Biochemist: The surface this antibody Fv covers on CsoR, a copper-sensing transcriptional repressor, is mostly helical, with a short loop.

Target: MEDVKKNASLNLKTAYGQIEGILKMIECDRYCIDVSKQILSAASLLRKANLEILRGHIKTCVKDAIKEGKEDEKIEEIFSIIEKYAKTGG

Starting design: VH: EVQLVESGAEVKKPGASVKVSCKASGYRFTSHAIHWVRQAPGQRLEWMGWIMTGYGLTKYSQKFQDRVTITRDTSASTAYMELSSLRSEDTAIYYCARERKPTREDIDLQLLFVIKYWGQGTLVTVSS VL: QSALTQPASVSGSPGQSITISCTGTSSDFGDDFLVSWFQQHPGKAPKLMLYDNSKRPSGVSSRFSGSKSGNTASLTISGLQAEDEADYYCSSVDINNRTVFGGGTKLTVL

The predicted pose of the binder on its target:
Amino acid sequence: MEDVKKNASLNLKTAYGQIEGILKMIECDRYCIDVSKQILSAASLLRKANLEILRGHIKTCVKDAIKEGKEDEKIEEIFSIIEKYAKTGG
Amino acid sequence: EVQLVESGAEVKKPGASVKVSCKASGYRFTSHAIHWVRQAPGQRLEWMGWIMTGYGLTKYSQKFQDRVTITRDTSASTAYMELSSLRSEDTAIYYCARERKPTREDIDLQLLFVIKYWGQGTLVTVSS
Amino acid sequence: QSALTQPASVSGSPGQSITISCTGTSSDFGDDFLVSWFQQHPGKAPKLMLYDNSKRPSGVSSRFSGSKSGNTASLTISGLQAEDEADYYCSSVDINNRTVFGGGTKLTVL
């Protein structure tokens, strides 16, 4: 779980730095298509961070289900996560 | 031509504050961030922070974040750096600086933060 | 203690080439390590000599060149001249968009 938080935080910090750079591109009147490309790159980093958080949560749910003998309850939670992610296109 | 003209030398006592100004000319002031960098006698350059002059958005060095405040007055094309709770080790030359103008060939966003133009430096002496 | 490591000093004779190194880490600067180099004569503000590891601003002699391998960048000065005697700083931008300077290298031309 600490590795998941560390990896997700790194991607979020990188996205934050990219957003600052995007603001500076706009400040400098950079070409709008170049700005758009950087916005999409930052969005990809945010998505990567989200997947890392969800992956870590799923791993925890599986371990707890095995340890506690509550497989059905934790499996249903995993399906709920998968369903939400599939609805957002992702 | 890009010019950055800083305020004159200052002598301060420990515990006081100092505010150095940096008047910019030769470009649109709100188009480029202003950085502050200091250098104690015989020592290395230390970055203190930047301000995106249009937005007023700032970033500070972790070393100075509790004592430094960077501001600007867009109508005067002037940036300011204020350092509080001065100590003798704050004796240094304080430079303002502006980033180079980027081009479309500058793909990596880090290149938007490259310093190129420097003020003449302001000596701040902190002594009892 | 800077996050960018440079040798404290280097020396060379007129006409020789010298190289100054600058080393960072991926944790501070990410996978794309981009270095600028500044020359500073005594009593003067720094001057940008190279950026993006190897690009020269207008007005900088082609005797100044740069390269990078992994997390180590190098400044090479060929055909050393007396006026090259100065302090040289590497600089980079960390993953939080903070600027970092190396400790500086004093170049002596003998």
């Amino acid at each position: 779980m600490e590795d998941v938080k560390k990896n997700a935080s790194l991607n979020l910090k990188t996205a934050y730095g990219q957003i600052e750079g995007i603001l500076k591109m706009i400040e400098c009147d950079r070409y709008c298509i170049d700005v758009s490309k950087q916005i999409l790159s930052a969005a990809s980093l945010l998505r990567k961070a989200n997947l890392e958080i969800l992956r870590g949560h799923i791993k925890t749910c599986v371990k707890d289900a095995i340890k506690e003998g509550k497989e059905d309850e934790k499996i249903e939670e995993i399906f709920s996560i998968i369903e939400k992610y599939a609805k957002t296109g992702g | 031509e890009v010019q950055l003209v800083e305020s004159g030398a200052e002598v301060k006592k420990p515990g006081a504050s100092v505010k150095v100004s940096c008047k910019a000319s030769g470009y649109r002031f709100t188009s480029h961030a202003i950085h502050w960098v200091r250098q104690a006698p015989g020592q290395r350059l230390e970055w203190m922070g930047w301000i995106m002059t249009g937005y007023g958005l700032t970033k500070y060095s972790q070393k100075f974040q509790d004592r430094v405040t960077i501001t600007r007055d867009t109508s005067a094309s002037t940036a300011y750096m204020e350092l509080s709770s001065l100590r003798s080790e704050d004796t240094a030359i304080y430079y303002c600086a502006r980033e180079r103008k980027p081009t479309r060939e500058d793909i990596d966003l880090q290149l938007l933060f490259v310093i190129k133009y420097w003020g003449q430096g302001t000596l701040v002496t902190v002594s009892s | 203690q800077s996050a960018l490591t440079q040798p404290a000093s280097v020396s060379g004779s007129p006409g020789q080439s010298i190289t100054i190194s600058c080393t960072g880490t991926s944790s501070d600067f990410g996978d794309d390590f981009l270095v600028s180099w500044f020359q500073q004569h005594p009593g003067k503000a720094p001057k940008l000599m190279l950026y993006d590891n190897s690009k020269r601003p207008s007005g900088v002699s082609s005797r100044f060149s740069g390269s990078k391998s992994g997390n180590t960048a190098s400044l090479t000065i060929s055909g050393l001249q007396a006026e090259d005697e100065a302090d040289y700083y590497c600089s980079s931008v960390d993953i939080n968009n903070r600027t970092v300077f190396g400790g500086g290298t004093k170049l002596t031309v003998l």

How should I read the results?

Structural biologist: All structures and binding effects here are computed, and only experiments could confirm them. Numbering is sequential along each chain. Each variant is built on the working design, the best so far, and compared with it.

Biochemist: Take heavy-chain Ser31Tyr, in CDR-H1. The serine just grazes target Glu27 and Cys28.

Structural biologist: It is predicted to be harmless and is not kept. The ring packs on target Cys28, but heavy-chain Arg28 loses its salt bridge to target Asp29. With other contacts shifting too, gains and losses may cancel.

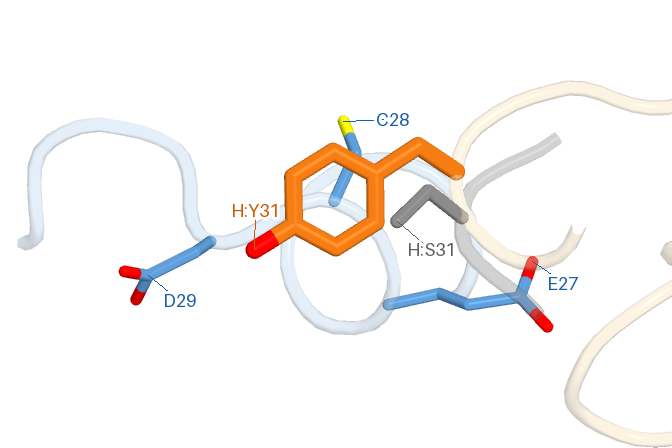
Heavy-chain Ser31Tyr near target Glu27, Cys28 and Asp29, with the old side chain gray, the new one orange and target residues blue. The close-ups each come from a single predicted structure, whose polar contacts are dashed; the text follows the consensus of the predictions, so the two can differ.

Biochemist: What about heavy-chain Ala33Tyr, Gly54Phe and Leu57Gly? Ala33 brushes target Lys24 and Glu27, the Gly54 backbone hydrogen-bonds to Glu27, and Leu57 skims Leu23.

Structural biologist: Together they are predicted to weaken binding greatly. No reliable pose emerges. Rings replacing such small residues may crowd target Glu27, though no edit can be blamed individually.

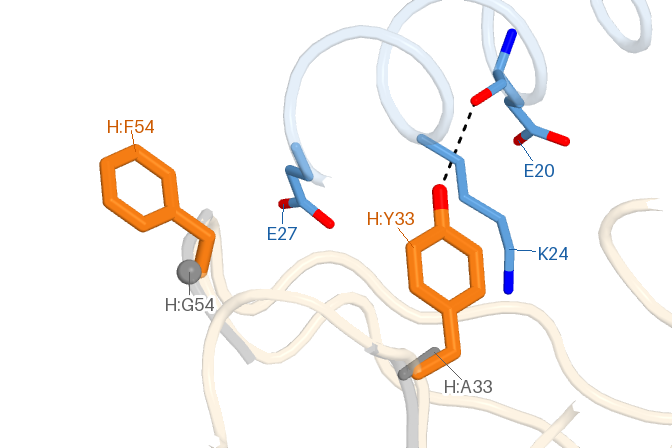
Heavy-chain Ala33Tyr and Gly54Phe with target Glu20, Lys24 and Glu27.

Biochemist: And light-chain Asn96Met, in CDR-L3? The asparagine hardly reaches target Glu20.

Structural biologist: That is predicted to improve binding, and it enters the working design. Methionine lies against target Lys13 and Tyr16, and neighboring light-chain Asn97 now packs on target Gly17. A flexible, nonpolar side chain probably suits the lysine's hydrocarbon stem and the tyrosine ring.

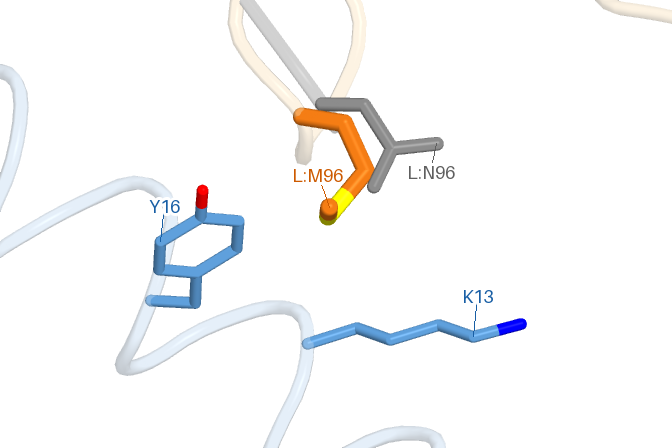
Light-chain Asn96Met with target Lys13 and Tyr16.

Biochemist: Consider heavy-chain Lys59Trp, Leu109Asn and Phe113Tyr. Lys59 forms a salt bridge with target Glu20, Leu109 rests on Gln18, Gly21, Met25 and Gln38, and Phe113 covers Gly21 and Lys24.

Structural biologist: The set is predicted to be very harmful, and the complex can no longer be modelled with confidence. Removing a charge pair while making a packing leucine polar could explain it, but the effects cannot be separated.

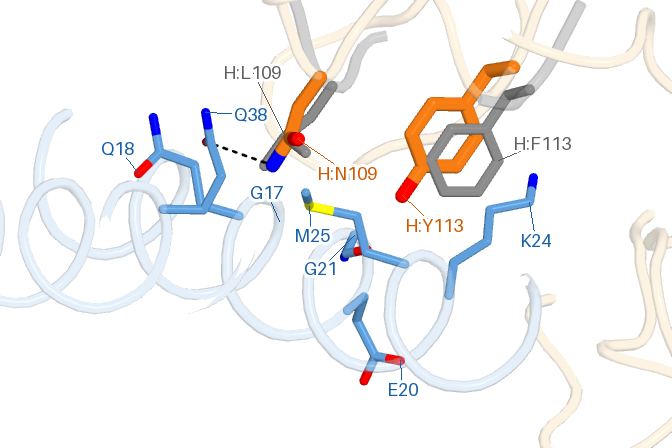
Heavy-chain Leu109Asn and Phe113Tyr with target Gln18, Gly21, Lys24, Met25 and Gln38.

Biochemist: How about heavy-chain Met52Tyr, Thr103Asp and Leu112Thr? Met52 packs on target Glu20 and Lys24, the Thr103 backbone bonds to Arg30, and Leu112 contacts Gly21 and Lys24.

Structural biologist: They are predicted to impair binding severely. Without a trustworthy pose, the cause is open. One possibility is that a rigid ring fits the helix less well than pliable methionine.

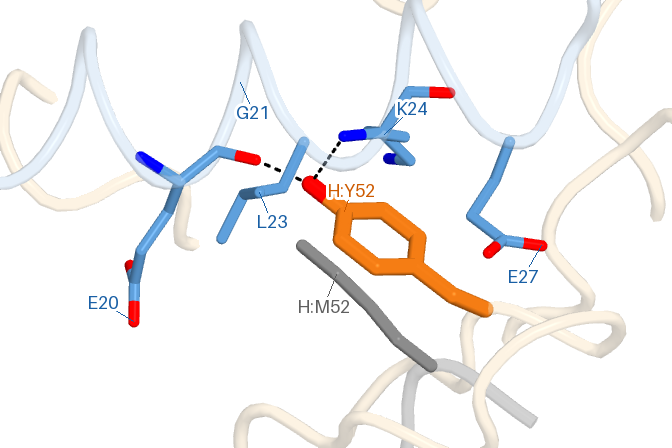
Heavy-chain Met52Tyr with target Glu20, Leu23, Lys24 and Glu27.

Biochemist: Heavy-chain Glu99, in CDR-H3, packs on target Lys24 and forms a salt bridge with it. What does Glu99Gln do?

Structural biologist: It is predicted to weaken binding. Glutamine still packs there, but offers a neutral hydrogen bond in place of the salt bridge. Since the shapes are so similar, the charge is probably what matters, and glutamate stays.

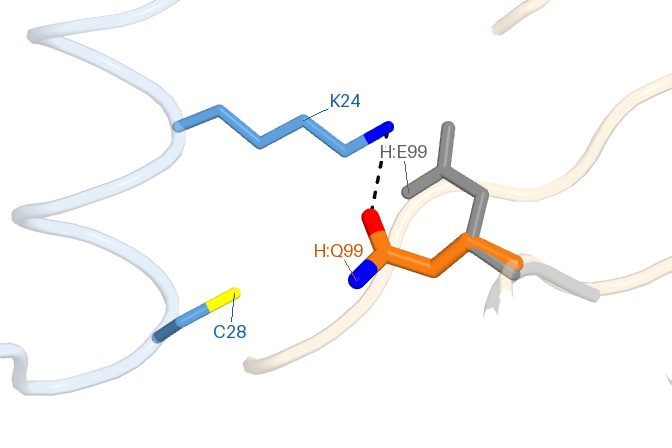
Heavy-chain Glu99Gln with target Lys24 and Cys28.

Biochemist: Suppose heavy-chain Ser31Tyr is combined with Leu112Asp and Phe113Trp. The serine grazes target Glu27 and Cys28, while the leucine and phenylalanine lie on Gly21 and Lys24.

Structural biologist: This variant is predicted to strengthen binding and becomes the working design. Heavy-chain Tyr31 packs on target Cys28 and Asp29 and hydrogen-bonds to Asp29, which loses its bridge to heavy-chain Arg28. Heavy-chain Asp112 pairs with target Arg30 and bonds through its backbone to Lys24, on which heavy-chain Trp113 packs. An acid near these basic residues is a plausible gain. Ser31Tyr alone makes no predicted difference, so the other edits likely contribute, in unknown shares.

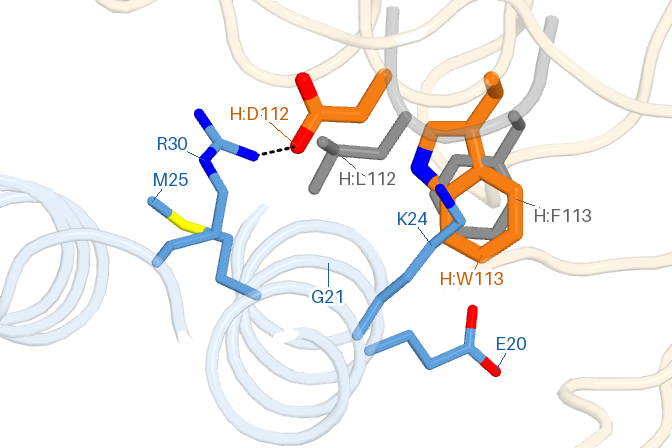
Heavy-chain Leu112Asp and Phe113Trp with target Gly21, Lys24 and Arg30.

Biochemist: What of heavy-chain Tyr31Trp and Trp50Leu with light-chain Asn97Met? Tyr31 contacts target Cys28 and Asp29, Trp50 packs on Glu20, and Asn97 hydrogen-bonds to Glu20 and the Gly17 backbone.

Structural biologist: The combination is predicted to be very harmful. Heavy-chain Trp31 keeps target Cys28 and bonds to the Glu27 backbone, but gives up Asp29. Heavy-chain Leu50 makes no lasting contact, and light-chain Met97 merely packs on target Gly17. Stripping partners from target Glu20 may account for much of the loss.

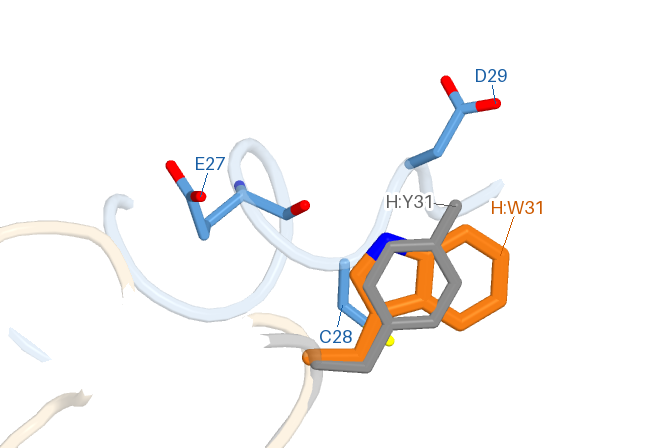
Heavy-chain Tyr31Trp with target Glu27, Cys28 and Asp29.

Biochemist: And heavy-chain Ala33Val, Gly54Thr and Asp112Ser? Ala33 brushes target Lys24, Gly54 bonds to Glu27, and Asp112 engages Lys24 and Arg30.

Structural biologist: These are predicted to impair binding sharply, leaving no dependable pose. Serine cannot keep the salt bridge, and heavy-chain positions 33 and 54 are again enlarged together. Space may be tight there, though neither is tested alone.

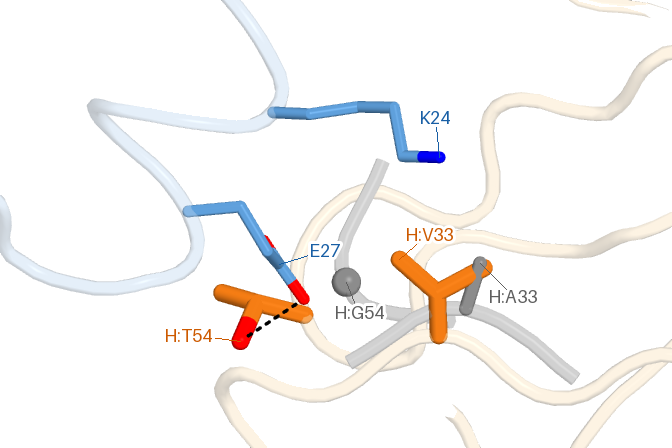
Heavy-chain Gly54Thr and Ala33Val with target Lys24 and Glu27.

Biochemist: Heavy-chain Thr53, in CDR-H2, now only skims target Glu27. How does Thr53Pro fare?

Structural biologist: It is predicted to be harmful. Proline makes equally little contact, but its neighbors rearrange. Despite some new packing, heavy-chain Met52 leaves target Glu20 and heavy-chain Tyr55 stops packing on target Leu23. Proline's constrained backbone probably reshapes the loop.

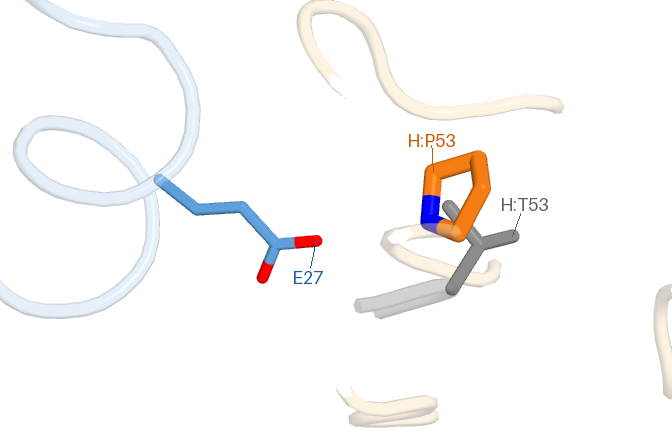
Heavy-chain Thr53Pro with target Glu27.

Biochemist: Then heavy-chain Tyr31Phe? The tyrosine packs on target Cys28 and Asp29 and hydrogen-bonds to the latter.

Structural biologist: The edit is predicted to be harmless, with no gain, so tyrosine remains. Phenylalanine retains the packing without the hydrogen bond, suggesting that the hydroxyl adds little.

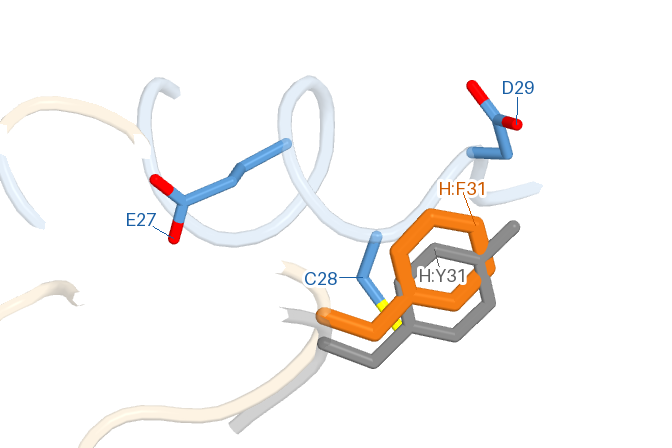
Heavy-chain Tyr31Phe with target Glu27, Cys28 and Asp29.

Biochemist: What happens with light-chain Met96Gly, where methionine lies against target Lys13 and Tyr16?

Structural biologist: It is predicted to weaken binding. Glycine loses that packing and just grazes target Glu20, much like the original asparagine. Both comparisons suggest that the benefit comes from a side chain covering this patch.

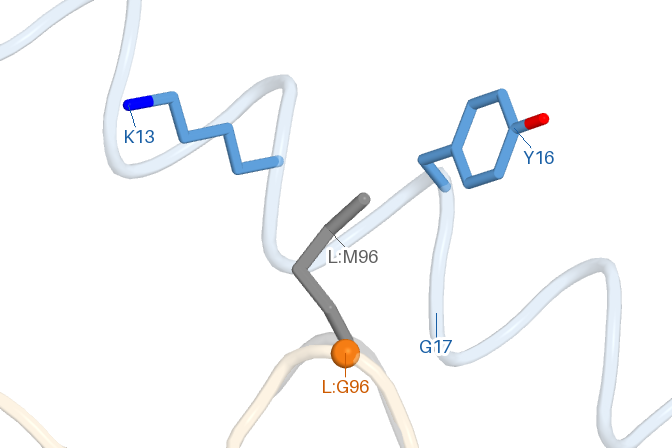
Light-chain Met96Gly with target Lys13, Tyr16 and Gly17.

Biochemist: Take heavy-chain Tyr31Ala, Tyr55Pro and Arg104Phe. Tyr31 covers target Cys28 and Asp29, and Tyr55 packs and hydrogen-bonds at Leu23 and Glu27. Arg104 lies on the target's own Tyr31 and pairs with its Asp34.

Structural biologist: Together they are predicted to impair binding greatly. In the heavy chain, Ala31 makes only faint contact, Pro55 keeps just the packing on target Glu27, Phe104 has no stable partner, and Gly54 loses its hydrogen bond. Heavy-chain Arg28 regains target Asp29, but that apparently cannot offset such widespread losses.

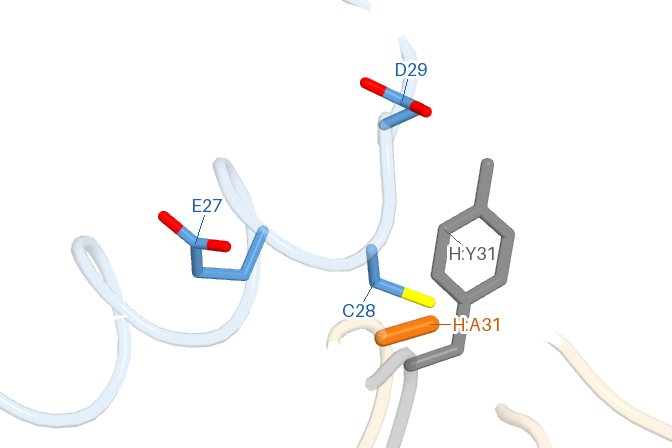
Heavy-chain Tyr31Ala with target Glu27, Cys28 and Asp29.

Biochemist: What about heavy-chain Asp108Asn and Leu111Ser with light-chain Arg98Val? None of these CDR3 residues touches the target consistently.

Structural biologist: The trio is predicted to be helpful and is carried into the working design. The replacements make no lasting target contact either, so the contacts do not explain the gain. An effect on loop shape is only a guess.

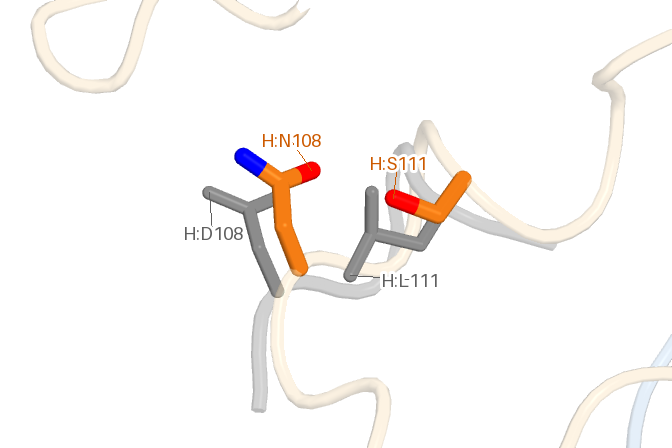
Heavy-chain Asp108Asn and Leu111Ser, with no target residue close enough to draw.

Biochemist: Heavy-chain Pro102 packs on target Arg30. What comes of Pro102Glu?

Structural biologist: It is predicted to be harmful. The glutamate forms no salt bridge or other stable contact. Heavy-chain Arg104 loses target Tyr31 and Asp34, and heavy-chain Lys101 comes close to the like charge of target Arg30. Proline probably holds this part of CDR-H3 in position.

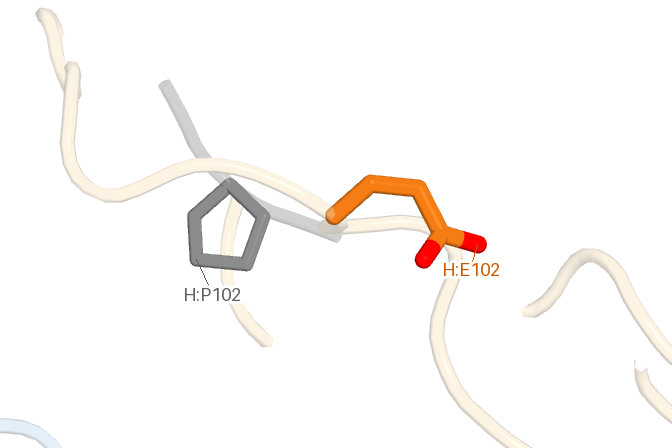
Heavy-chain Pro102Glu, with the old binder laid onto the new pose and no target residue close enough to draw.

Biochemist: And heavy-chain Tyr55His? The tyrosine packs on target Leu23 and Glu27, and its backbone bonds to Glu27.

Structural biologist: It is predicted to leave binding about the same, so tyrosine stays. Histidine preserves the packing and hydrogen-bonds to target Glu27 and the Leu23 backbone. Either polar ring seems to serve.

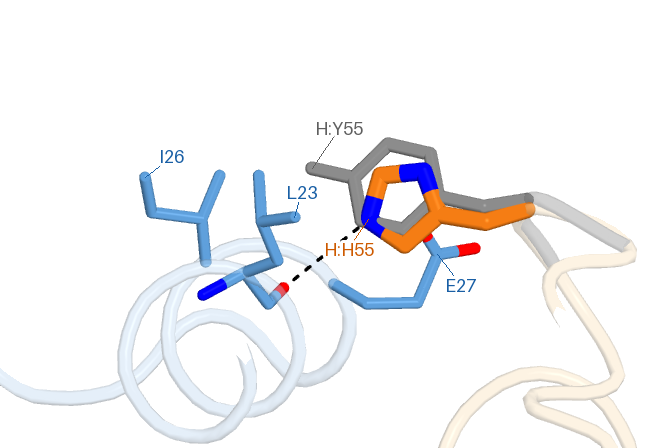
Heavy-chain Tyr55His with target Leu23, Ile26 and Glu27.

Biochemist: Which design comes out best overall?

Structural biologist: The one carrying heavy-chain Ser31Tyr, Asp108Asn, Leu111Ser, Leu112Asp and Phe113Trp, with light-chain Asn96Met and Arg98Val. It is predicted to bind far better than the start, although confidence in its modelled interface is moderate.

Final design: VH: EVQLVESGAEVKKPGASVKVSCKASGYRFTYHAIHWVRQAPGQRLEWMGWIMTGYGLTKYSQKFQDRVTITRDTSASTAYMELSSLRSEDTAIYYCARERKPTREDINLQSDWVIKYWGQGTLVTVSS VL: QSALTQPASVSGSPGQSITISCTGTSSDFGDDFLVSWFQQHPGKAPKLMLYDNSKRPSGVSSRFSGSKSGNTASLTISGLQAEDEADYYCSSVDIMNVTVFGGGTKLTVL

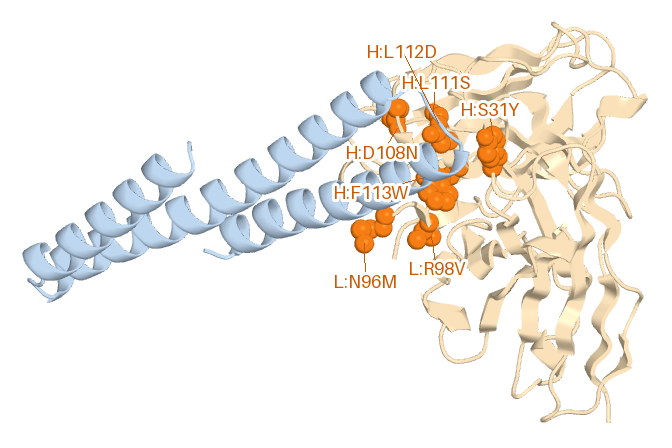
The whole final complex, with the target pale blue, the binder pale orange and side chains that differ from the start as orange spheres.

Biochemist: So what does this target want from a binder?

Structural biologist: The predictions favor matched charges surrounded by close packing. The best-supported choices, from single edits, are an acid at heavy-chain 99 for target Lys24, a long nonpolar side chain at light-chain 96 for target Lys13 and Tyr16, and proline at heavy-chain 102 beside target Arg30.

With less certainty, they favor heavy-chain Asp112 for target Arg30, heavy-chain Arg104 for target Asp34, and heavy-chain Trp50 and Lys59 with light-chain Asn97 around target Glu20. Heavy-chain Met52, Leu109 and Trp113 supply packing along the helix. Tyrosine or phenylalanine fits heavy-chain 31, and tyrosine or histidine fits heavy-chain 55.

They argue against proline at heavy-chain 53 and, from grouped edits only, against enlarging heavy-chain Ala33 and Gly54 or removing several established contacts at once.